Client: The target is the NHR domain of human Neuralized-like protein 4.

Target sequence: TLEFLENHGKNILLSNGNRTATRVASYNQGIVVINQPLVPQLLVQVRIDFLNRQWTSSLVLGVITCAPERLNFPASACALKRAAWLLRGRGVFHNGLKICEKFGPNLDTCPEGTILGLRLDSSGGLHLHVNGVDQGVAVPDVPQPCHALVDLYGQCEQVTIVNP

Starting minibinder sequence: GDEEVDTSGMTPEQKREYAMMRVDHLFNGAIEQIYNGKKRKARKLLRKALKIIKKTDFTDDDKEKNRKILRKLLRLMGQGDKTIRKMLRLLQ

Folding the sequences together gives this model.
């Protein structure tokens, strides 16, 4: 069963059988990681449950290729300098450096109820899904094993893992 | 919070993106301090953000984003429209 790992950002409270993550303080310290690595047949989906518009910017999605169980997370995913590929706003970032200016929709504008998905294709390409629609390959060749990551940053205060 | 990271190996575009991430965190930090009633701390964070904005050649889209957020923050801190317009012009 897909769940968020117990190792997460310090402002996160897990609930709903560890399938719901809530940021309960501040605007950051909200990194969560899915407990199983991505494989080609696995679509990991989260629903945006709550946004708080008093903050600026919103969630970050992506993958990490280092073992997540004992990793020390920084205050935000964008500070990850190793083993990370991230989608933020409209950009794609590798280890904190932008590698694609514009991919898919602007994550900062996704409303409550949006379902965001990540999966690997057979070539190791990382796909973003938005409300069930494949947006194509964000990253063409992600090393495996990798784990899906969500940073409940800024406006994004709660997400829930949902089945495809 | 963290102060400086060595950016000497970054391209101009990478420096711009790093600066934008720093500004975003400072804006959210200032928002947090305003809502905690700590306006002096919020001003310090906002001044740091303004210093980065003034020395960074942001894109036109990023400049507009920064101006909108700055306007919101200045209103939350109780600044009048004249002061807000003056400060926003300094970011042109």
């Amino acid at each position: 069963t897909l769940e968020f790992l117990e190792n997460h950002g310090k402002n996160i409270l897990l609930s709903n059988g560890n399938r719901t993550a809530t940021r309960v303080a501040s605007y950051n310290q909200g990194i969560v990681v899915i407990n199983q690595p991505l494989v080609p047949q696995l679509l990991v989906q989260v629903r945006i449950d709550f946004l708080n518009r008093q903050w600026t910017s919103s969630l970050v999605l992506g993958v990490i290729t280092c073992a997540p169980e004992r990793l020390n997370f920084p205050a935000s995913a964008c500070a990850l300098k190793r083993a990370a590929w991230l989608l933020r706003g409209r950009g794609v970032f590798h280890n904190g450096l932008k590698i694609c200016e514009k991919f898919g929709p602007n994550l900062d504008t996704c409303p409550e109820g949006t379902i965001l998905g990540l999966r690997l294709d057979s070539s190791g390409g990382l796909h973003l899904h938005v409300n069930g629609v494949d947006q194509g390959v964000a990253v063409p060749d992600v090393p495996q094993p990798c784990h899906a990551l969500v940073d409940l940053y800024g406006q994004c205060e709660q997400v829930t893992i949902v089945n495809p | 919070g963290d102060e400086e990271v060595d950016t000497s190996g970054m391209t101009p575009e990478q420096k711009r993106e790093y600066a934008m991430m720093r500004v975003d965190h400072l804006f959210n930090g200032a928002i947090e301090q305003i809502y905690n009633g700590k306006k002096r701390k919020a001003r310090k964070l906002l001044r740091k953000a303004l210093k980065i904005i003034k020395k960074t050649d942001f894109t036109d889209d990023d400049k507009e984003k920064n101006r909108k957020i700055l306007r919101k923050l200045l209103r939350l801190m109780g600044q009048g429209d004249k002061t807000i317009r003056k400060m926003l012009r300094l970011l042109q």

Consultant: Every structure, gain, loss and tie we discuss is a computational estimate, not a measurement.

Client: The first design makes Met21Ile in binder helix 1, where methionine rests against the target's Cys78 and Arg88. True or false: it is predicted to bind better than the start.

Consultant: True, slightly, and it becomes the template, the best design so far and the base for further mutations. Ile21 keeps the Cys78 contact but not Arg88, and binder His25 loses a hydrogen bond to target Tyr153. The stiffer, branched side chain may cost less to hold in place.

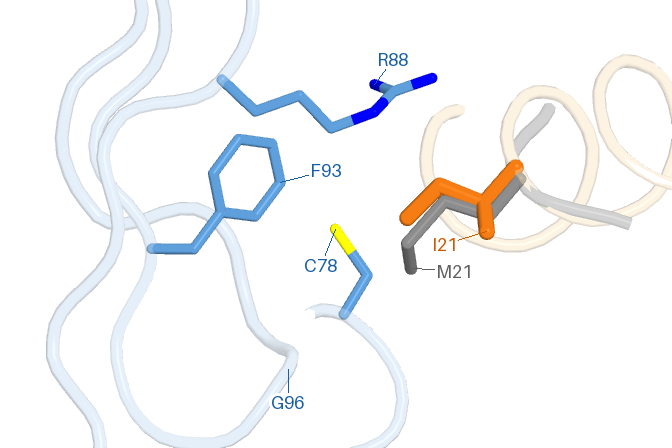
Met21Ile near target Cys78, Arg88 and Phe93, with the old side chain gray, the new one orange and target residues blue. These views use one predicted model apiece and draw its polar contacts as dashes; the discussion ignores those that don't recur across predictions.

Client: Next come Asn28Asp and Lys39Arg. Asn28, in helix 1, lies against target Tyr27, Trp55 and Thr56, hydrogen-bonding to Tyr153 and the Thr56 backbone. Lys39, in helix 2, has no lasting target contact. Is the pair expected to increase affinity?

Consultant: No; a decrease is expected, so the template stays. Asp28 retains those contacts and Arg39 remains unengaged, but binder Glu17 loses its salt bridge to target Arg88. Burying a charge among aromatic rings may be costly, though neither mutation is tested alone.

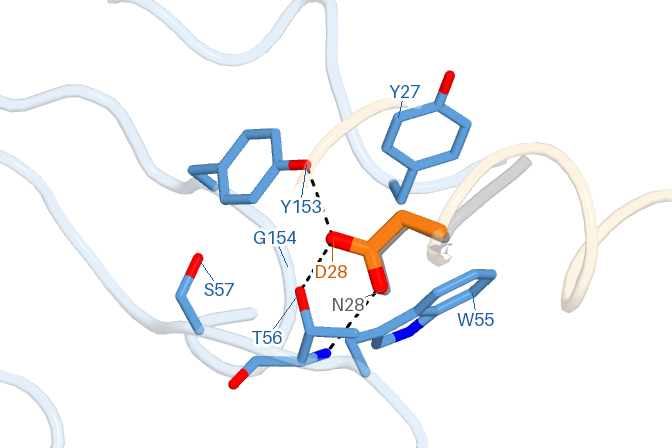
Asn28Asp among target Tyr27, Trp55, Thr56 and Tyr153.

Client: Asp24, in binder helix 1, hydrogen-bonds to target Ser57 and Tyr153. Quick sanity check on Asp24Tyr: gain, loss, or wash?

Consultant: A large predicted loss. Tyr24 presses against target Thr56 and Ser57 and makes neither hydrogen bond. The ring is probably too bulky for this polar spot.

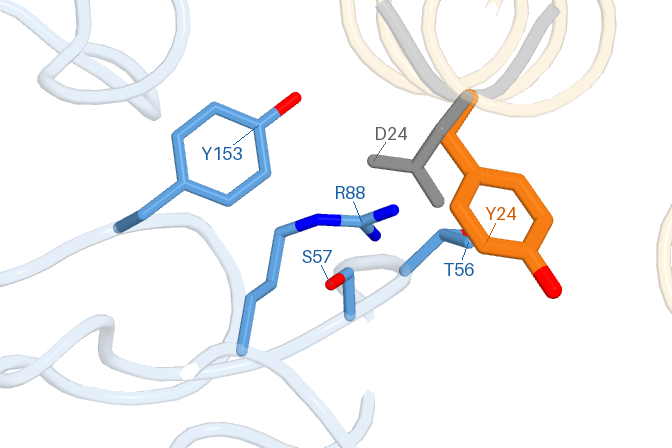
Asp24Tyr beside target Thr56, Ser57, Arg88 and Tyr153.

Client: In helix 1, Glu17 forms salt bridges with target Arg88 and Lys98 and touches Phe93, while binder Phe27 grazes target Thr56. Should I expect Glu17Gln with Phe27Gln to leave binding intact, or change it?

Consultant: Expect a change for the worse. Gln17 still lies against Phe93 and Lys98 but has no salt bridges, and Gln27 still grazes Thr56. Keeping a long side chain without its charge pairing may hurt, as may removing a ring that could support the binder's fold. This design cannot separate the two.

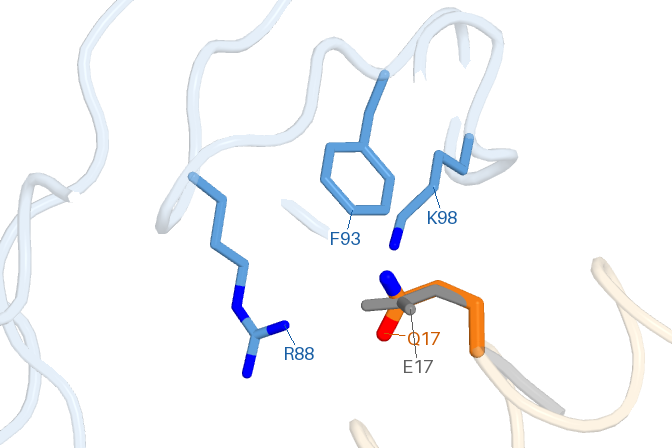
Glu17Gln facing target Arg88, Phe93 and Lys98.

Client: Met10Phe changes a loop residue resting on target Leu97, and Asp24Leu replaces the hydrogen-bond partner of target Ser57 and Tyr153. True or false: together they would outperform the template.

Consultant: False; they are predicted to underperform. Phe10 finds no stable contact, and Leu24 only brushes target Arg88 and Tyr153. Both positions lose their hold, so either could be responsible.

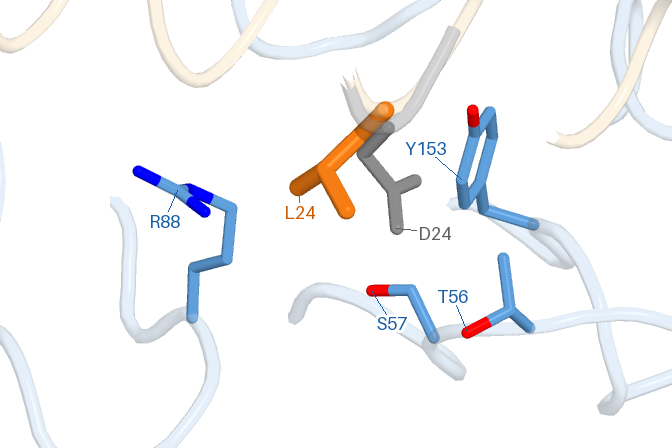
Asp24Leu near target Ser57, Arg88 and Tyr153.

Client: Glu17Ser shortens the helix 1 residue that pairs with target Arg88 and Lys98 and touches Phe93. Is it expected to increase affinity?

Consultant: Yes, an increase is expected, and this becomes the template. Ser17 gives up the salt bridges and simply rests against Lys98. Meanwhile binder Ile21 reaches target Phe93, and binder Lys65 hydrogen-bonds to target Ser57. A small residue may let its neighbors settle more closely, and salt bridges often barely repay the cost of shedding water.

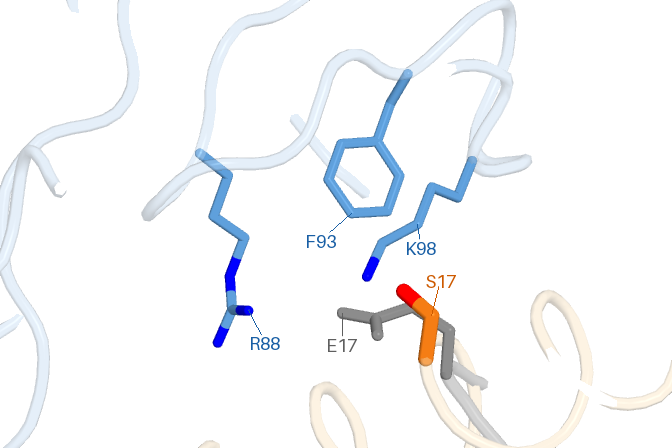
Glu17Ser beside target Arg88, Phe93 and Lys98.

Client: Asp61, in binder helix 3, makes no consistent contact with the target. Quick check on Asp61Glu: gain, loss, or wash?

Consultant: A predicted wash, so it is not carried forward. Glu61 is just as unengaged, and the charge is the same, which probably accounts for the tie.

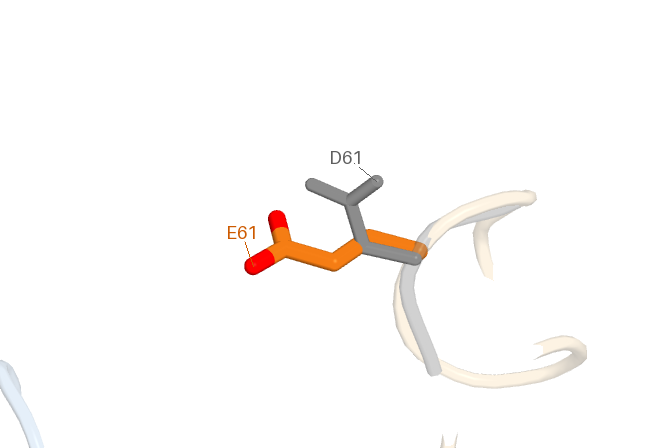
Asp61Glu, with no target residue near enough to be drawn.

Client: Glu13, in helix 1, skims target Glu101, and Ile69, in helix 3, sits against target Thr56. Should I expect Glu13Ser with Ile69Val to leave binding intact, or change it?

Consultant: Change it, for the better, according to the prediction; both join the template. Ser13 hydrogen-bonds to Glu101, and Val69 keeps the Thr56 contact. Trading repulsion between acids for a hydrogen bond is a plausible reason, but the credit belongs to the pair.

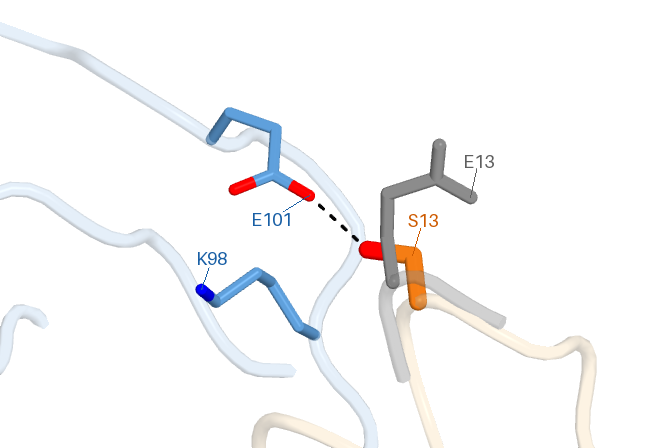
Glu13Ser near target Lys98 and Glu101.

Client: Lys72, in binder helix 3, hydrogen-bonds to the backbone of target Arg53 and Gln54 and lies along Gln54. True or false: Lys72Gln would outperform the template.

Consultant: False; weaker binding is predicted. Gln72 has no lasting contact with the target. Lysine's reach and charged tip probably suit the backbone carbonyls of that loop.

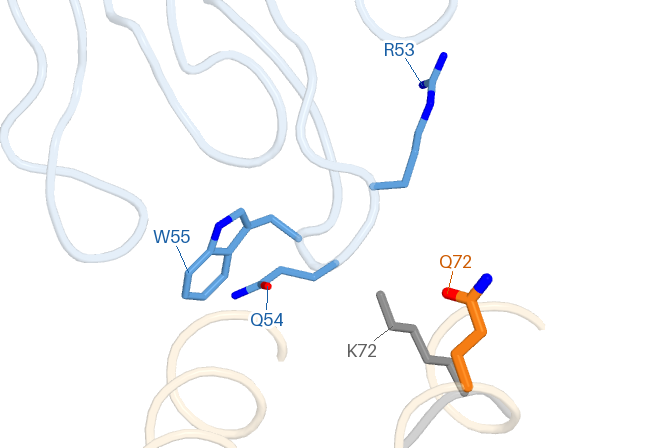
Lys72Gln opposite target Arg53, Gln54 and Trp55.

Client: Back in helix 1, Ser17 touches target Lys98. Is Ser17Tyr expected to increase affinity?

Consultant: No; a decrease is expected. Tyr17 meets target Phe93 and Gly96 and hydrogen-bonds to the Cys78 backbone. However, binder Met10 leaves target Leu97, and binder Ser13 and Gln14 lose their hydrogen bonds to target Glu101 and Lys98. The ring seems to win its own contacts by displacing its neighbors.

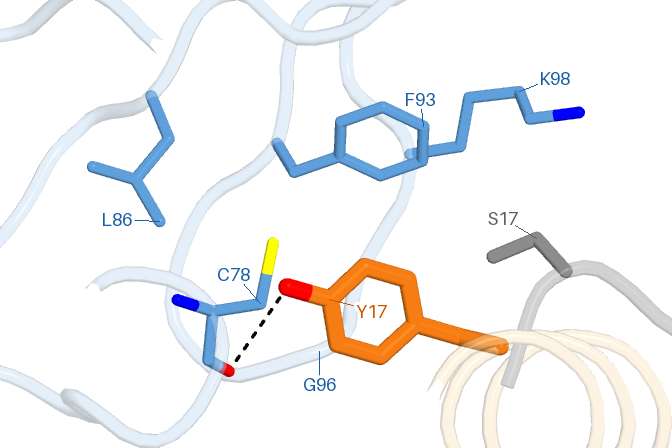
Ser17Tyr among target Cys78, Phe93, Gly96 and Lys98.

Client: Asp61Glu comes up again on the current template, where Asp61 still has no regular partner on the target. Gain, loss, or wash?

Consultant: A predicted loss this time. Glu61 just grazes target Asn106, while binder Lys72 loses its hold on target Gln54. That may matter, but the contacts do not clearly explain why so mild a swap hurts here.

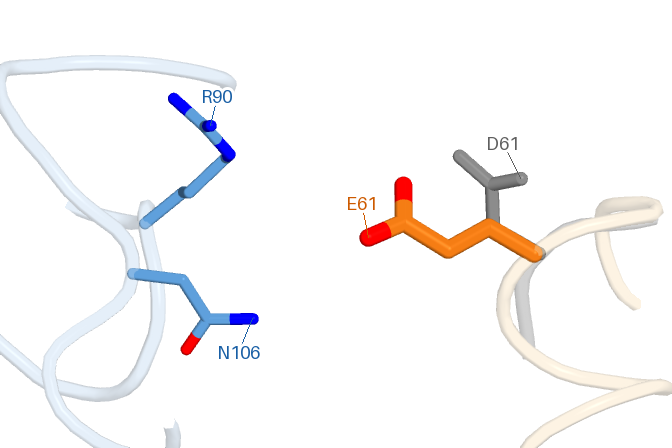
Asp61Glu near target Arg90 and Asn106.

Client: Binder Asp24 hydrogen-bonds to target Ser57 and Tyr153 and now also leans on that tyrosine. Should I expect Asp24Thr to leave binding intact, or change it?

Consultant: Expect it to stay about intact; the template keeps aspartate. Thr24 rests against Tyr153 without either hydrogen bond, which suggests those bonds are dispensable if a compact side chain fills the space.

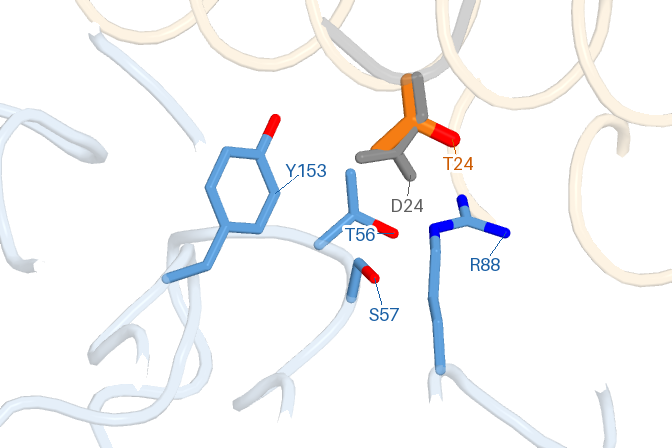
Asp24Thr beside target Thr56, Ser57 and Tyr153.

Client: Lys65, in binder helix 3, hydrogen-bonds to target Ser57 and forms a salt bridge with Asp108, though it is close to the target's positive Arg88. True or false: Lys65His would outperform the template.

Consultant: False; it is predicted to underperform. His65 loses both interactions and only brushes target Thr56. Histidine is shorter and mostly uncharged, and any relief from repulsion apparently fails to cover the loss.

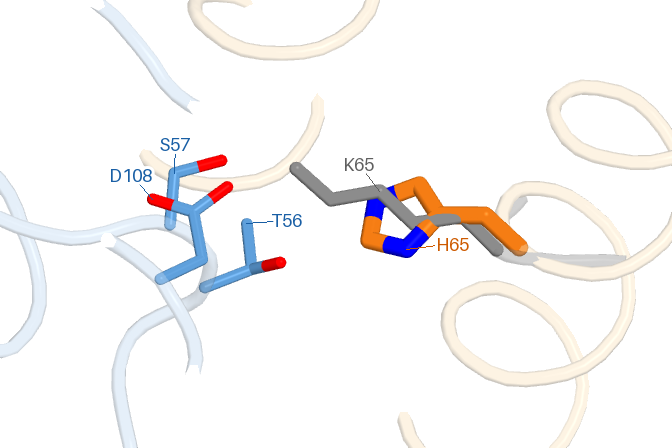
Lys65His near target Thr56, Ser57 and Asp108.

Client: Asp24Ser again alters the helix 1 partner of target Ser57 and Tyr153. Is it expected to increase affinity?

Consultant: No; essentially no change is expected, and the template stands. Ser24 makes both hydrogen bonds with its hydroxyl, so a negative charge appears unnecessary here.

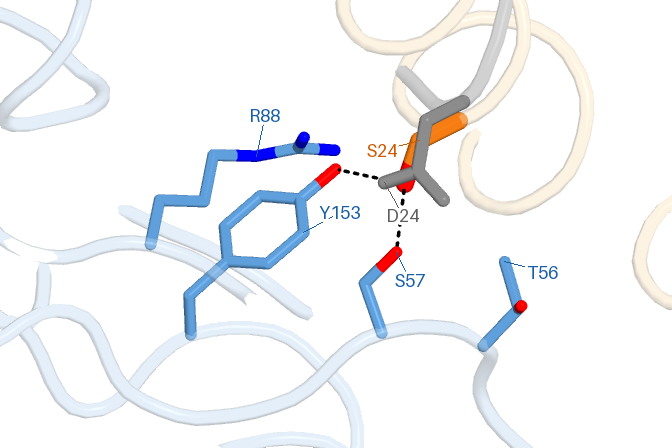
Asp24Ser facing target Ser57, Arg88 and Tyr153.

Client: Tyr35, in binder helix 1, lies against target Gln54. Quick sanity check on Tyr35Ala: gain, loss, or wash?

Consultant: A loss, by the prediction. Ala35 no longer holds any contact with the target. The ring probably provides useful cover over Gln54 that a methyl group cannot.

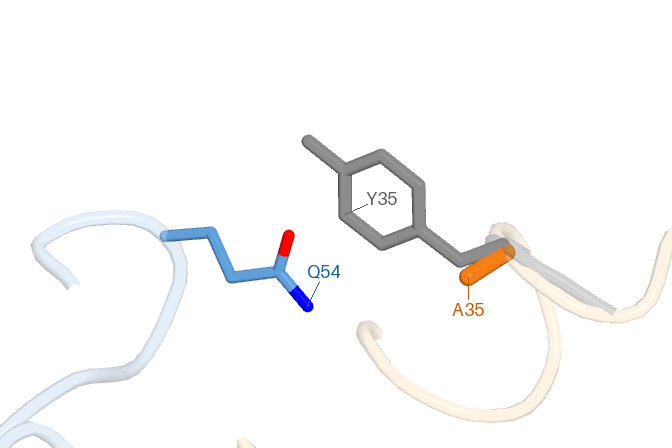
Tyr35Ala opposite target Gln54.

Client: Gly29, also in helix 1, makes only glancing contact with target Tyr27. Should I expect Gly29Gln to leave binding intact, or change it?

Consultant: Expect a change for the worse. Gln29 rests on Tyr27 and hydrogen-bonds to it, but binder His25 exchanges its backbone hydrogen bond with that tyrosine for other contacts, and binder Ile21 leaves target Arg88 and Phe93. The added bulk may nudge the helix out of position.

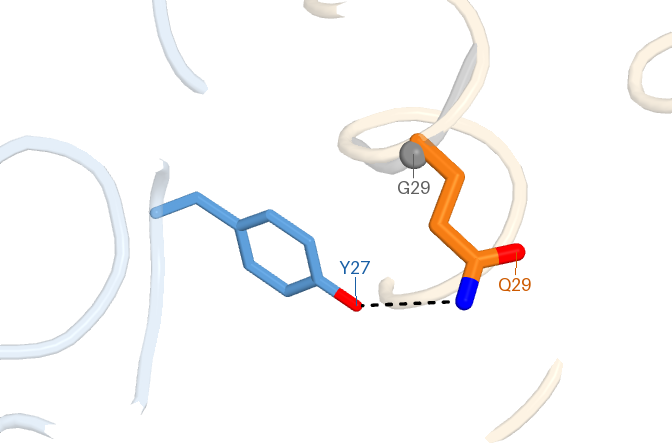
Gly29Gln beside target Tyr27.

Client: Glu32, in binder helix 1, hydrogen-bonds to target Ser26 and nestles against both Ser26 and Trp55. True or false: Glu32Ser would outperform the template.

Consultant: False; its predicted binding is weaker. Ser32 keeps Trp55 but loses Ser26, and binder Lys72 lets go of target Gln54. Serine is probably too short to span both of glutamate's partners.

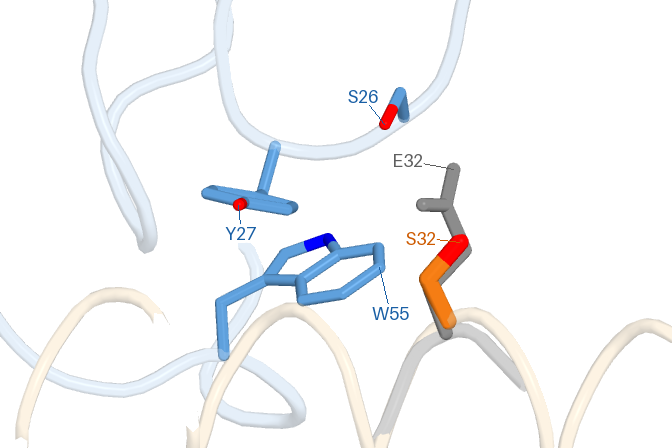
Glu32Ser near target Ser26, Tyr27 and Trp55.

Client: Now take Ser17Glu with Asp24Ile, both in helix 1. The serine touches target Lys98, and the aspartate bonds to target Ser57 and Tyr153. Is the pair expected to increase affinity?

Consultant: No; about the same affinity is expected, so neither is kept. Glu17 regains the salt bridges to target Arg88 and Lys98 and touches Phe93, which binder Ile21 loses. Ile24 sits against Ser57 and Tyr153 without hydrogen bonds. Since serine beats glutamate in the earlier comparison, isoleucine might be offsetting a cost, but no design isolates it.

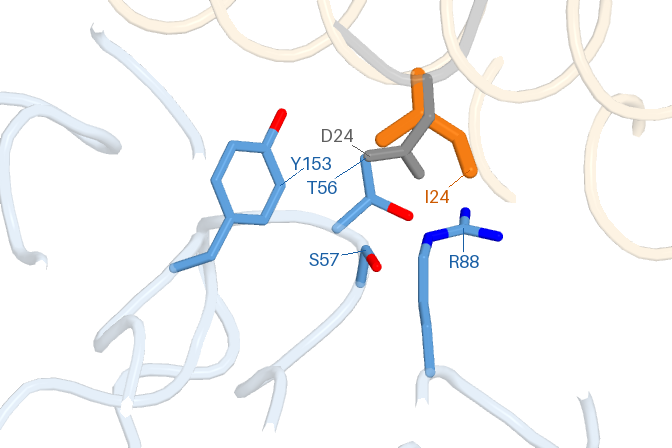
Asp24Ile among target Thr56, Ser57, Arg88 and Tyr153.

Client: Which design comes out best overall?

Consultant: The template carrying Glu13Ser, Glu17Ser, Met21Ile and Ile69Val. It is predicted to bind far better than the start, and its interface is modelled with confidence.

Its sequence: GDEEVDTSGMTPSQKRSYAMIRVDHLFNGAIEQIYNGKKRKARKLLRKALKIIKKTDFTDDDKEKNRKVLRKLLRLMGQGDKTIRKMLRLLQ

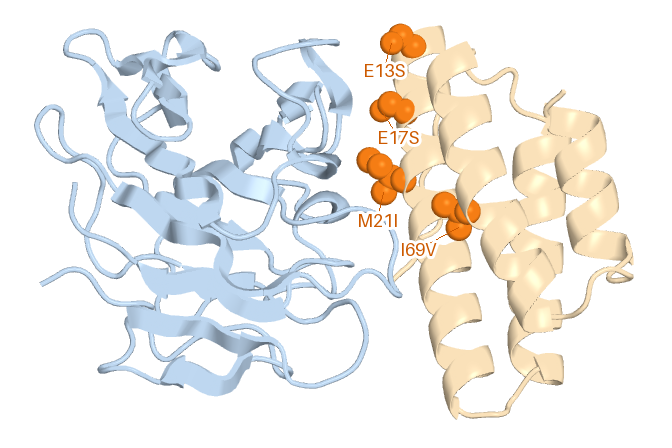
The whole final complex, with the target pale blue, the binder pale orange and the side chains that differ from the start as orange spheres.

Client: So what does this target want from a binder?

Consultant: The predictions favor an interface carried mainly by helix 1. At one end, they favor a small, neutral hydrogen-bond donor at binder position 13 facing target Glu101, although that is only tested alongside Val69. Serine suits position 17 beside target Lys98, and isoleucine has a slight edge at 21, against target Cys78, Arg88 and Phe93.

Further along, position 24 accepts compact aspartate, serine or threonine near target Ser57 and Tyr153. The predictions also favor keeping the binder's neutral Asn28, tiny Gly29, long Glu32 and aromatic Tyr35 against the target loops bearing Ser26, Tyr27, Gln54 and Trp55. From helix 3, they favor long, positive side chains: Lys65 for target Ser57 and Asp108, and Lys72 for the backbone of target Arg53 and Gln54.

They argue against tyrosine at binder position 17 and especially at 24, glutamine at 29, and shorter replacements at 32, 35, 65 or 72. A mutation that adds contacts of its own can still lower predicted affinity, so check what its neighbors give up.